The binder covered a patch of a bacterial polymerase beta nucleotidyltransferase domain-containing protein where the end of a helix ran into a loop. The patch offered exposed aromatic and proline side chains and open backbone groups, with glutamates around its edge.

Target sequence: MSSDHFDIAGIEKQYTKKILALFKNMPAGTSLILFGSRAKGNYREGSDIDLAIKGSGVTLDQRTQWLAEYENLFLPWKLDLVIYELTESQNLKEHIDRVGKQLLRW

The starting design was an 80-residue minibinder: SRAEIHRRMLRLRSEAASELRGQLVERMRRGDGGAREIFERKAEKLREAFARYRSDVAAGRDPAASLERLRRRALEILAE

A model of the two together, with the target as the first chain:
């Protein structure tokens, strides 16, 4: 797995590291992508952190587990986590494709 | 059941996180200095309280009693 250098806009590096650490041992070819206001740069201080996971074989059970582990961190922001292949909204997919910034690739 | 108590613990954690975030938002709206420092102090105490719960249950203590102690502690922290 290779990790690109990044910030999540408006999020301190120490917290970014904790967030990214939730997503260990992903299948090869999987991407973690920042989208939404923090990817566009028009976020507010309290804005959610919007992340998408692209990759075959990512399941709703895994999403539930990651969200639960995120809540153990007690961070200031809510995590909005989307599985790209399971999302039915074409508008959301197009948004992710247009503005998404890759945080990790496995 | 142990499964039901676990689900209640997860709900408590989610509710505590949401309440703590709400307190941060309100303090920032009022212009209170140190809003993030207060958030971080309470967040650390909450992490410790939930870790204590997990340790107690792993050590064989009664899950229902452990959950009630956790609930009380979380309310104390949030009320500080």
């Amino acid at each position: 797995m290779s990790s690109d250098h990044f910030d999540i806009a408006g999020i301190e590096k120490q917290y970014t590291k904790k967030i990214l650490a939730l997503f260990k041992n992903m299948p090869a070819g999987t991407s973690l992508i920042l989208f939404g206001s923090r990817a566009k740069g028009n976020y507010r201080e309290g804005s959610d952190i919007d992340l998408a996971i692209k990759g075959s074989g990512v399941t709703l059970d895994q999403r539930t587990q990651w969200l639960a582990e995120y809540e153990n961190l007690f961070l200031p922001w809510k995590l909005d986590l989307v599985i790209y292949e399971l999302t039915e909204s074409q508008n959301l997919k197009e948004h992710i494709d247009r503005v998404g910034k890759q945080l990790l690739r496995w | 059941s142990r499964a039901e108590i676990h689900r209640r613990m997860l709900r408590l954690r989610s509710e505590a996180a949401s309440e703590l975030r709400g307190q941060l938002v309100e303090r920032m709206r009022r212009g209170d200095g140190g809003a993030r420092e207060i958030f971080e102090r309470k967040a650390e105490k909450l992490r410790e309280a939930f870790a204590r719960y997990r340790s107690d249950v792993a050590a064989g203590r009664d899950p229902a009693a452990s959950l009630e102690r956790l609930r009380r502690r979380a309310l104390e922290i949030l009320a500080e």

The binder's first two helices lay across the target from Ala68 to Lys78, enclosing Phe74 and Pro76 and reaching outward to the target's Glu12, Tyr15 and Glu45. Each round mutated the parent, meaning the best design up to that point, and was compared with it. All structures were modelled, and every statement about binding came from a computed assessment of the interface, not a measurement.

Round 1 made F39L in the binder's second helix, where the phenylalanine lay against the target's Phe74, Leu75 and Pro76. Predicted affinity fell sharply, and the variant could not be placed on the target with confidence. Leucine is also hydrophobic, but it probably lacked the reach and flat face needed to cover this stretch of loop.

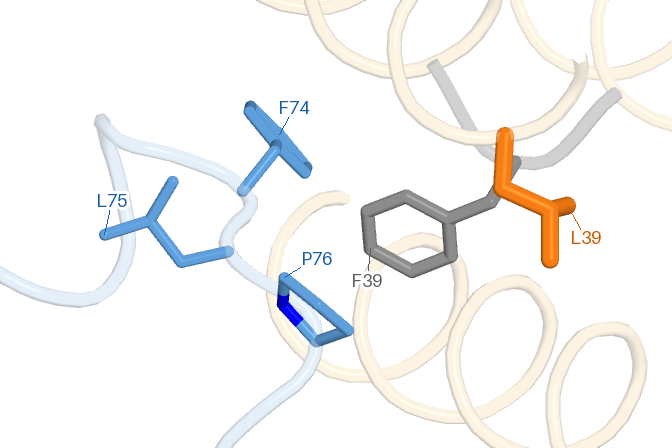
F39L beside the target's Phe74, Leu75 and Pro76, with the old side chain in gray, the new one in orange and target residues in blue. The close-ups each come from a single predicted structure, whose polar contacts are dashed; the description keeps to bonds found in a majority of the models.

In round 2, R21G replaced a first-helix arginine that formed a salt bridge with the target's Glu71, hydrogen-bonded to the backbone of Leu75 and Trp77, and rested against Pro76, Trp77 and Lys78. Predicted affinity was far lower, and no reliable binding arrangement emerged. Glycine could supply none of these side-chain interactions, and it may also have loosened the helix.

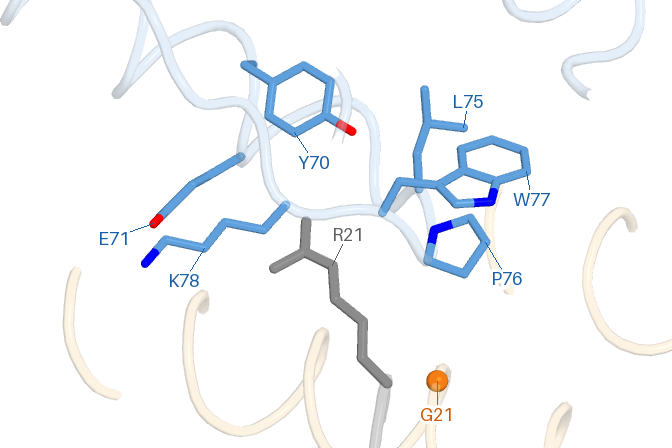
R21G with the target's Glu71 and Leu75 through Lys78.

Round 3 tested E40L, at a second-helix glutamate hydrogen-bonded to the target's Tyr15. Predicted affinity fell. The leucine only grazed the tyrosine, and the binder's Met28 lost contact with the target's Glu45. A greasy side chain may have suited this polar edge poorly, though the lost hydrogen bond need not have been the cause.

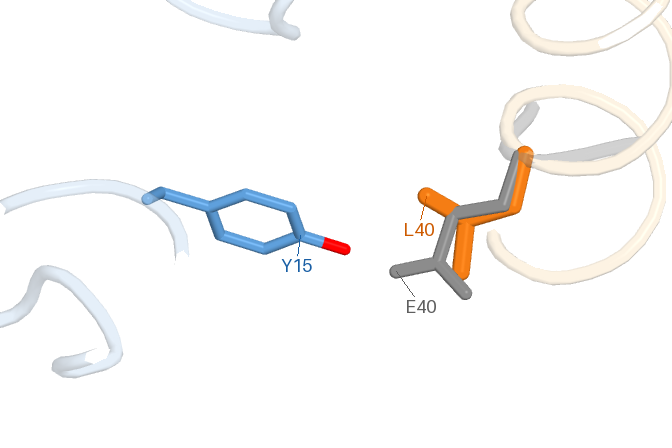
E40L next to the target's Tyr15.

L46I, in round 4, changed a second-helix leucine that sat against the target's Phe74. The variant had lower predicted affinity. Isoleucine still touched the ring, so the contacts did not explain the result. Its branch close to the backbone may have fitted the helix or the pocket less well.

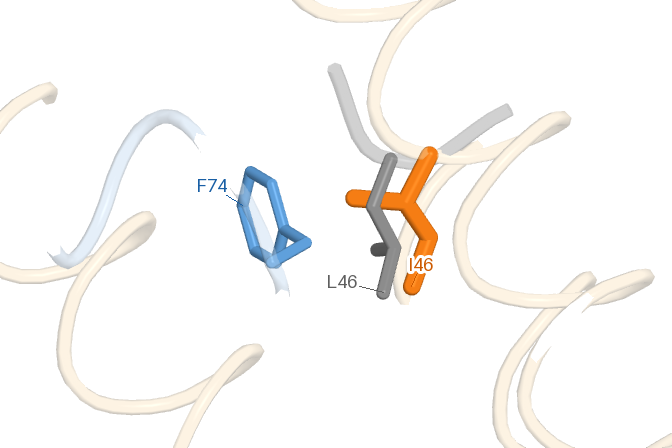
L46I and the target's Phe74.

Round 5 introduced M28R in the first helix, where methionine leaned on the target's Glu45. Predicted affinity rose, and this variant became the parent. Arginine kept the contact and added a salt bridge to the same glutamate. The likely benefit was a side chain that remained long and flexible while giving the acid a complementary charge.

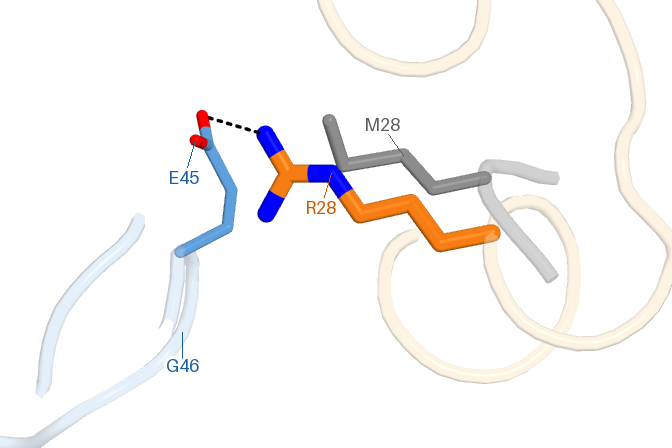
M28R with the target's Glu45 and Gly46.

Round 6 combined R13Q/V25A, both in the first helix. The binder's Arg13 had hydrogen-bonded to the target's Ala68 backbone and to Asn72, and lay against Glu71, Asn72 and Phe74, whereas Val25 had no consistent contact. Predicted affinity was higher, so both mutations joined M28R in the parent. Gln13 kept all of this except the hydrogen bond to Asn72, and Ala25 stayed off the target. The contacts offered no clear explanation. Glutamine might have fitted more compactly, or alanine might have steadied the helix, but neither was tested alone.

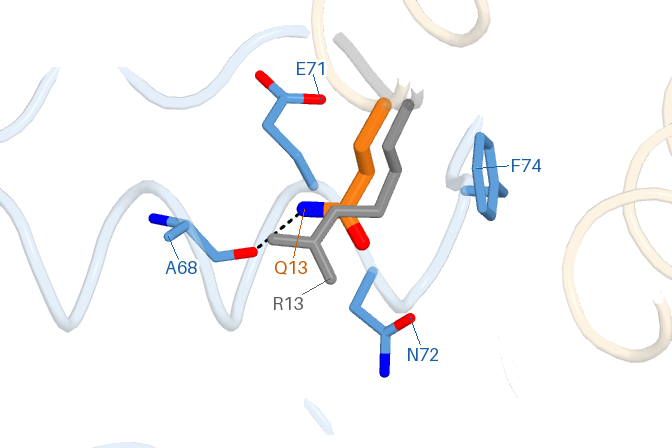
R13Q among the target's Ala68, Glu71, Asn72 and Phe74.

Round 7 returned to F39L in the updated parent, where the phenylalanine still spanned the target's Phe74, Leu75 and Pro76. Predicted affinity fell, though less steeply than in round 1. Leu39 made no lasting contact with the target. The binder's Ala43 moved against Phe74 while its Gln13 lost that contact, suggesting that the interface shifted around a gap leucine could not fill.

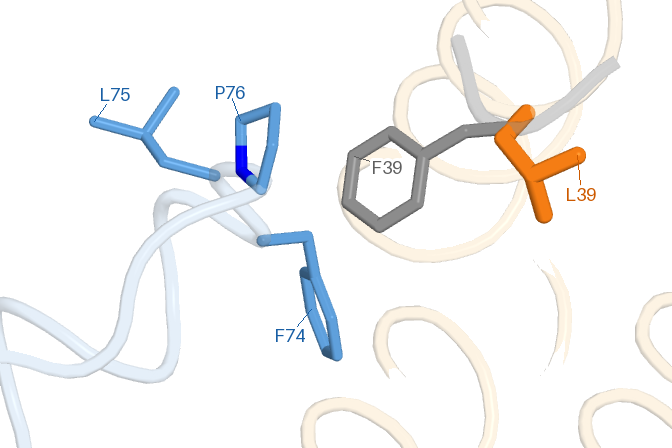
F39L alongside the target's Phe74, Leu75 and Pro76.

Round 8 paired Q13K/R47S. The binder's Gln13 bonded to the target's Ala68 backbone and touched Glu71, Asn72 and Phe74, while Arg47, in the second helix, bonded to the Leu73 backbone and touched Leu73 and Phe74. Together the mutations lowered predicted affinity. Lys13 hydrogen-bonded to the target's Asn72 but gave up Ala68 and Phe74, and Ser47 only brushed Asn72 and Phe74. Thinner coverage of that aromatic ring from either side could have been responsible.

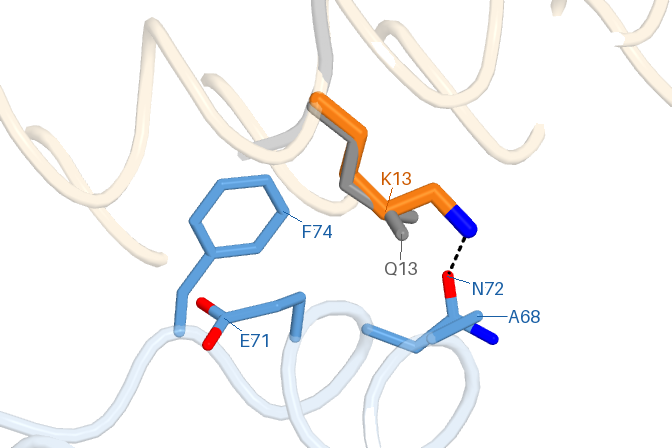
Q13K with the target's Ala68, Glu71, Asn72 and Phe74.

Q13N/R21W followed in round 9, altering the glutamine at the target's Ala68 backbone and the arginine that linked Glu71 to the loop backbone. Predicted affinity was lower. Asn13 bonded instead to the target's Glu71 backbone and Asn72. Trp21 lay against Tyr70, Pro76, Trp77 and Lys78 and kept the Leu75 bond, but lost the salt bridge and the Trp77 bond.

Elsewhere, the binder's Ser14 and Ala17 gained contact with the target's Glu71, and its Ala16 with Phe74, while its Arg54 lost a hydrogen bond that the parent made to Asn72. The new contacts apparently did not make up for the original polar ones, although the two mutations could not be judged separately.

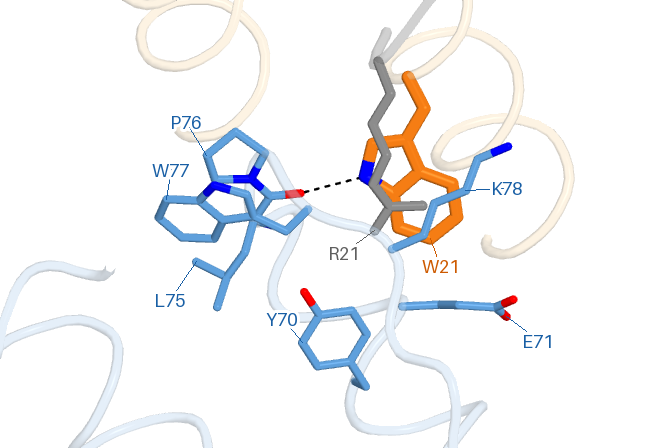
R21W near the target's Tyr70, Glu71 and Leu75 through Lys78.

Round 10 made R36S/A43M in the second helix. Arg36 formed a salt bridge with the target's Glu12 and rested on Pro76 and Trp77, while Ala43 was only just within reach of Phe74. Predicted affinity fell a long way. Ser36 no longer engaged the target. Met43 met the target's Phe74, but the binder's Phe39 lost that ring, Leu24 lost Pro76 and Glu40 lost its bond to Tyr15. The binder's Arg47 also came near the target's like-charged Lys18. A missing anchor, crowding by methionine, or both may have displaced the binder.

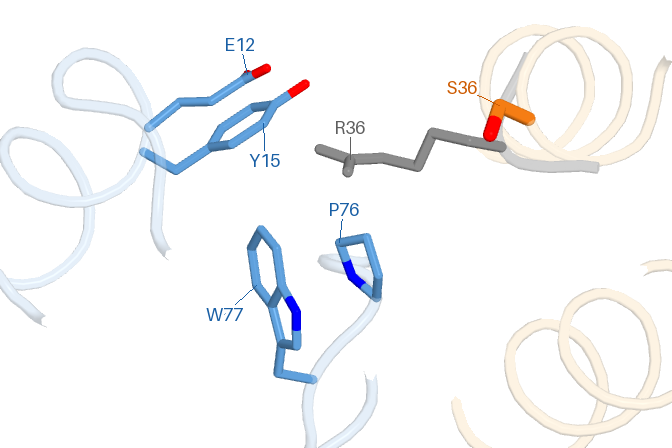
R36S with the target's Glu12, Tyr15, Pro76 and Trp77.

In round 11, R8E/E40D changed a first-helix arginine with no regular target contact and the glutamate bonded to the target's Tyr15. Predicted affinity was essentially unchanged, and the parent was kept. Neither new residue made a consistent contact. The bond to the tyrosine therefore looked dispensable here, which suggested that the cost in round 3 came from introducing leucine or from the accompanying shift.

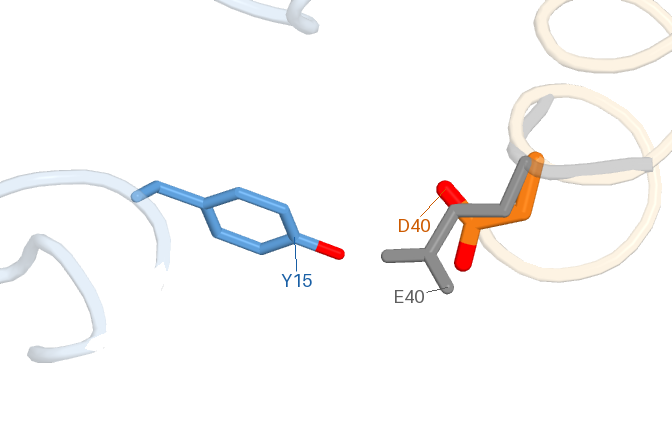
E40D beside the target's Tyr15.

Round 12 tried R30Q/R54K. The binder's Arg30, in the first helix, did not engage the target, and Arg54, in the second, hydrogen-bonded to the target's Asn72. Predicted affinity held about level, so neither mutation was adopted. Gln30 remained out of contact and Lys54 preserved the bond, as might be expected from another long hydrogen-bond donor.

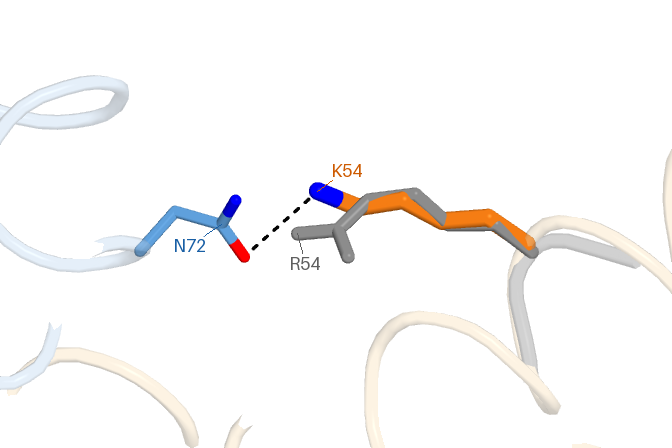
R54K and the target's Asn72.

R47I, in round 13, replaced the arginine that bonded to the target's Leu73 backbone and lay against Leu73 and Phe74. There was little change in predicted affinity, and the parent stayed. Isoleucine kept only the Phe74 contact. Covering that ring thus seemed sufficient at this position, without a positive charge or a backbone bond.

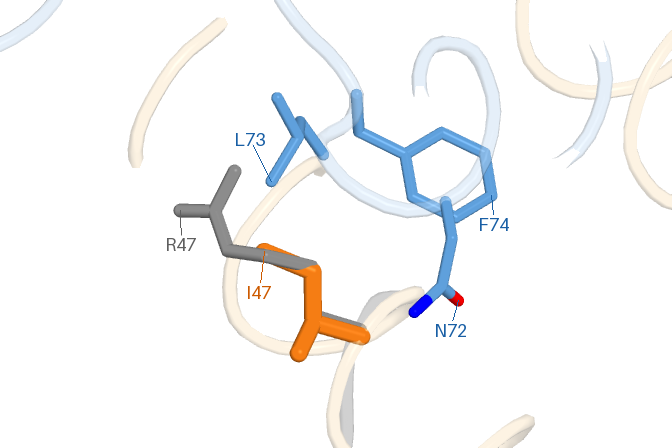
R47I with the target's Asn72, Leu73 and Phe74.

Round 14 brought together Q13M/L24R, at the glutamine bonded to the target's Ala68 backbone and a first-helix leucine resting on Pro76. Predicted affinity fell. Met13 still touched the target's Glu71, Asn72 and Phe74 but could not form the hydrogen bond. Arg24 kept Pro76 and added a salt bridge to Glu45, while the binder's Arg36 came away from Pro76 and Trp77. Either loss might have outweighed the new salt bridge, whose glutamate already had the binder's Arg28 as a partner.

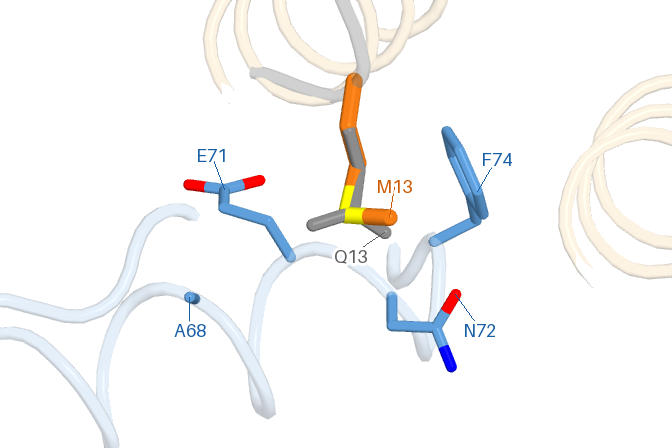
Q13M among the target's Ala68, Glu71, Asn72 and Phe74.

Round 15 tested A17V/F50L, one residue on each helix, both touching the target's Phe74. The pair gave lower predicted affinity. Both replacements still reached the ring, but the binder's Gln13 lost its bond to the target's Ala68 and its contact with Glu71. The bulkier valine may have nudged the first helix away, or the smaller leucine may have loosened the pocket.

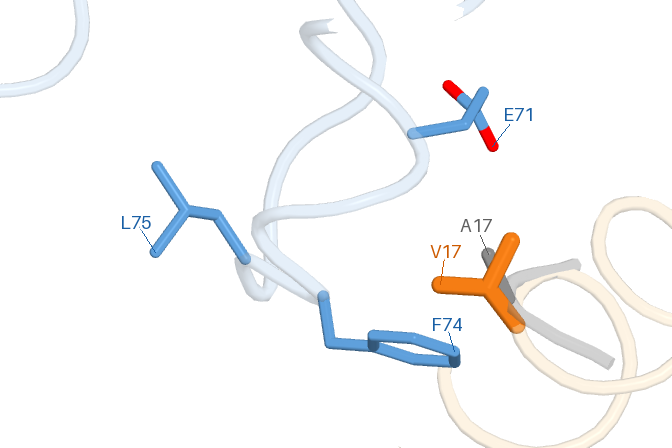
A17V next to the target's Glu71, Phe74 and Leu75.

In round 16, A43K changed the second-helix alanine that lightly touched the target's Phe74. Predicted affinity was lower than the parent's. Lysine lay against the ring, and the binder's Arg47 gained a bond to the target's Asn72 backbone. However, the binder's Leu24 lost Pro76, and its Arg36 lost both Pro76 and Trp77. As with methionine in round 10, a long side chain here appeared to reach Phe74 at the expense of the neighbouring loop contacts.

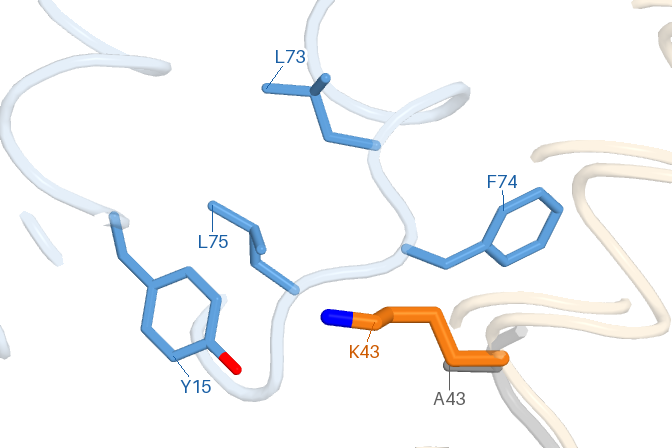
A43K with the target's Tyr15, Leu73, Phe74 and Leu75.

Round 17 made F39Y/R47D, changing the phenylalanine over the target's Phe74, Leu75 and Pro76 and the arginine at Leu73 and Phe74. A large fall in predicted affinity followed. Tyr39 kept its contacts and added hydrogen bonds to the target's Phe74 and Leu75 backbone. Asp47 only skimmed Asn72 and Phe74, and the binder's Leu24 lost Pro76. A short acid was probably a poor neighbour for an aromatic ring and backbone carbonyls, but the tyrosine hydroxyl could also have disturbed a tight fit.

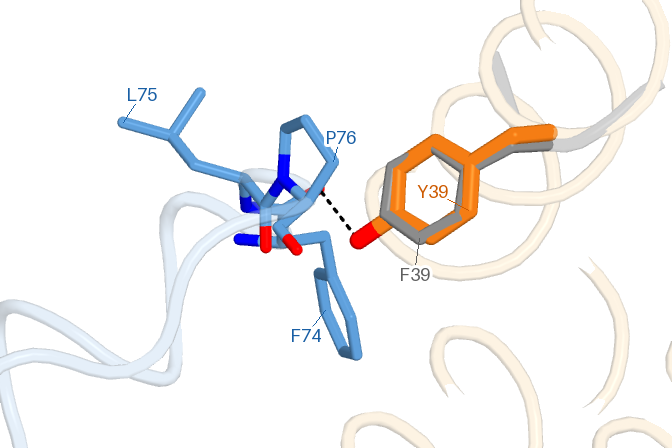
F39Y against the target's Phe74, Leu75 and Pro76.

R47Q, in round 18, again replaced the arginine that bonded to the target's Leu73 backbone and touched Leu73 and Phe74. Predicted affinity stayed about the same, and the mutation was not carried forward. Glutamine retained the hydrogen bond and the Phe74 contact. Arginine, isoleucine and glutamine all reached that ring properly, whereas serine and aspartate did not, so reach seemed to matter more than positive charge.

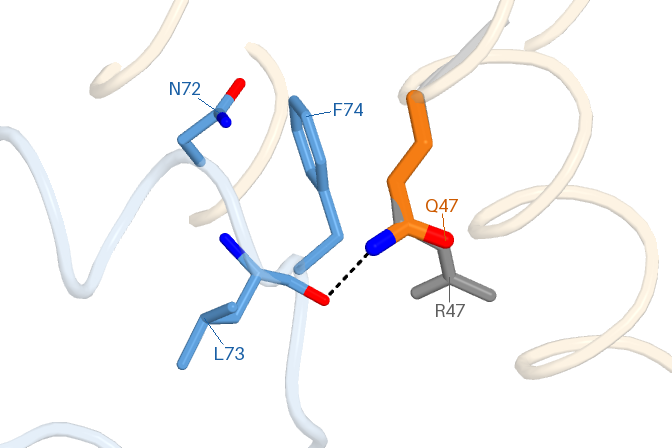
R47Q beside the target's Asn72, Leu73 and Phe74.

Round 19 combined A17D/R21A, at the alanine against the target's Phe74 and the arginine tied to Glu71 and the Leu75 and Trp77 backbone. Predicted affinity was much lower, and the modelling gave no trustworthy complex. Removing the arginine could have been enough, as round 2 suggested, though an acid placed between the target's Phe74 and Glu71 may have added to the loss.

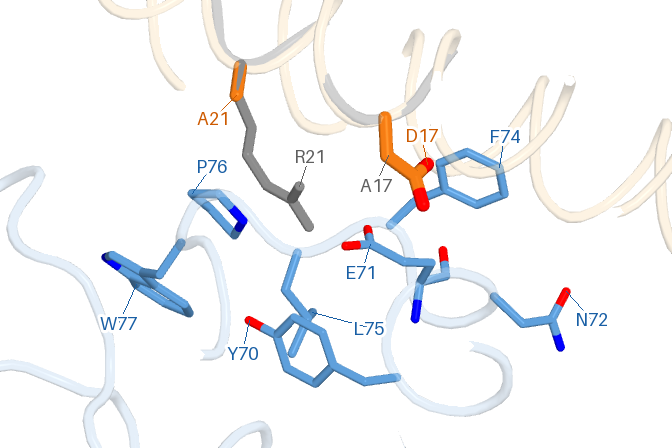
A17D/R21A laid onto the parent's pose, with the target's Tyr70, Glu71, Asn72 and Phe74 through Trp77.

The best design overall was the parent established in round 6, carrying R13Q/V25A/M28R. Its interface was modelled with confidence, and its predicted affinity was far higher than that of the starting design.

Final sequence: SRAEIHRRMLRLQSEAASELRGQLAERRRRGDGGAREIFERKAEKLREAFARYRSDVAAGRDPAASLERLRRRALEILAE

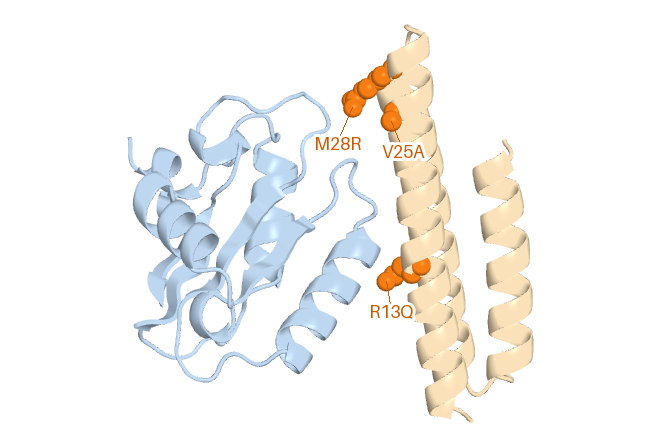
The whole final complex, with the target in pale blue, the binder in pale orange and the side chains that differ from the start as orange spheres.

The predictions favored a binder that closely wrapped the target's loop from Phe74 to Trp77. On the binder, the clearest requirements were phenylalanine at 39, spanning that loop, and arginine at 21, pairing with the target's Glu71 while bonding to the loop backbone. The pocket for the target's Phe74 did best with leucine at binder position 46 and a small residue at 43. Alanine at 17 and phenylalanine at 50 were also worth keeping, though they were changed only in combination. Position 47 needed enough reach to cover the ring and accepted arginine, glutamine or isoleucine.

Around this core, the predictions favored arginine at binder position 28 for the target's Glu45. Paired mutations gave less direct support for glutamine at 13, bonded to the target's Ala68 backbone, leucine at 24 against Pro76, and arginine at 36 opposite Glu12. Position 40 tolerated either acid, and 54 either arginine or lysine. The changes to avoid were shrinking 21 or 39, isoleucine at 46, long side chains at 43, leucine at 40, and probably acids beside the target's Phe74. Added contacts generally failed to raise predicted affinity when the binder's existing hold on the loop was disturbed.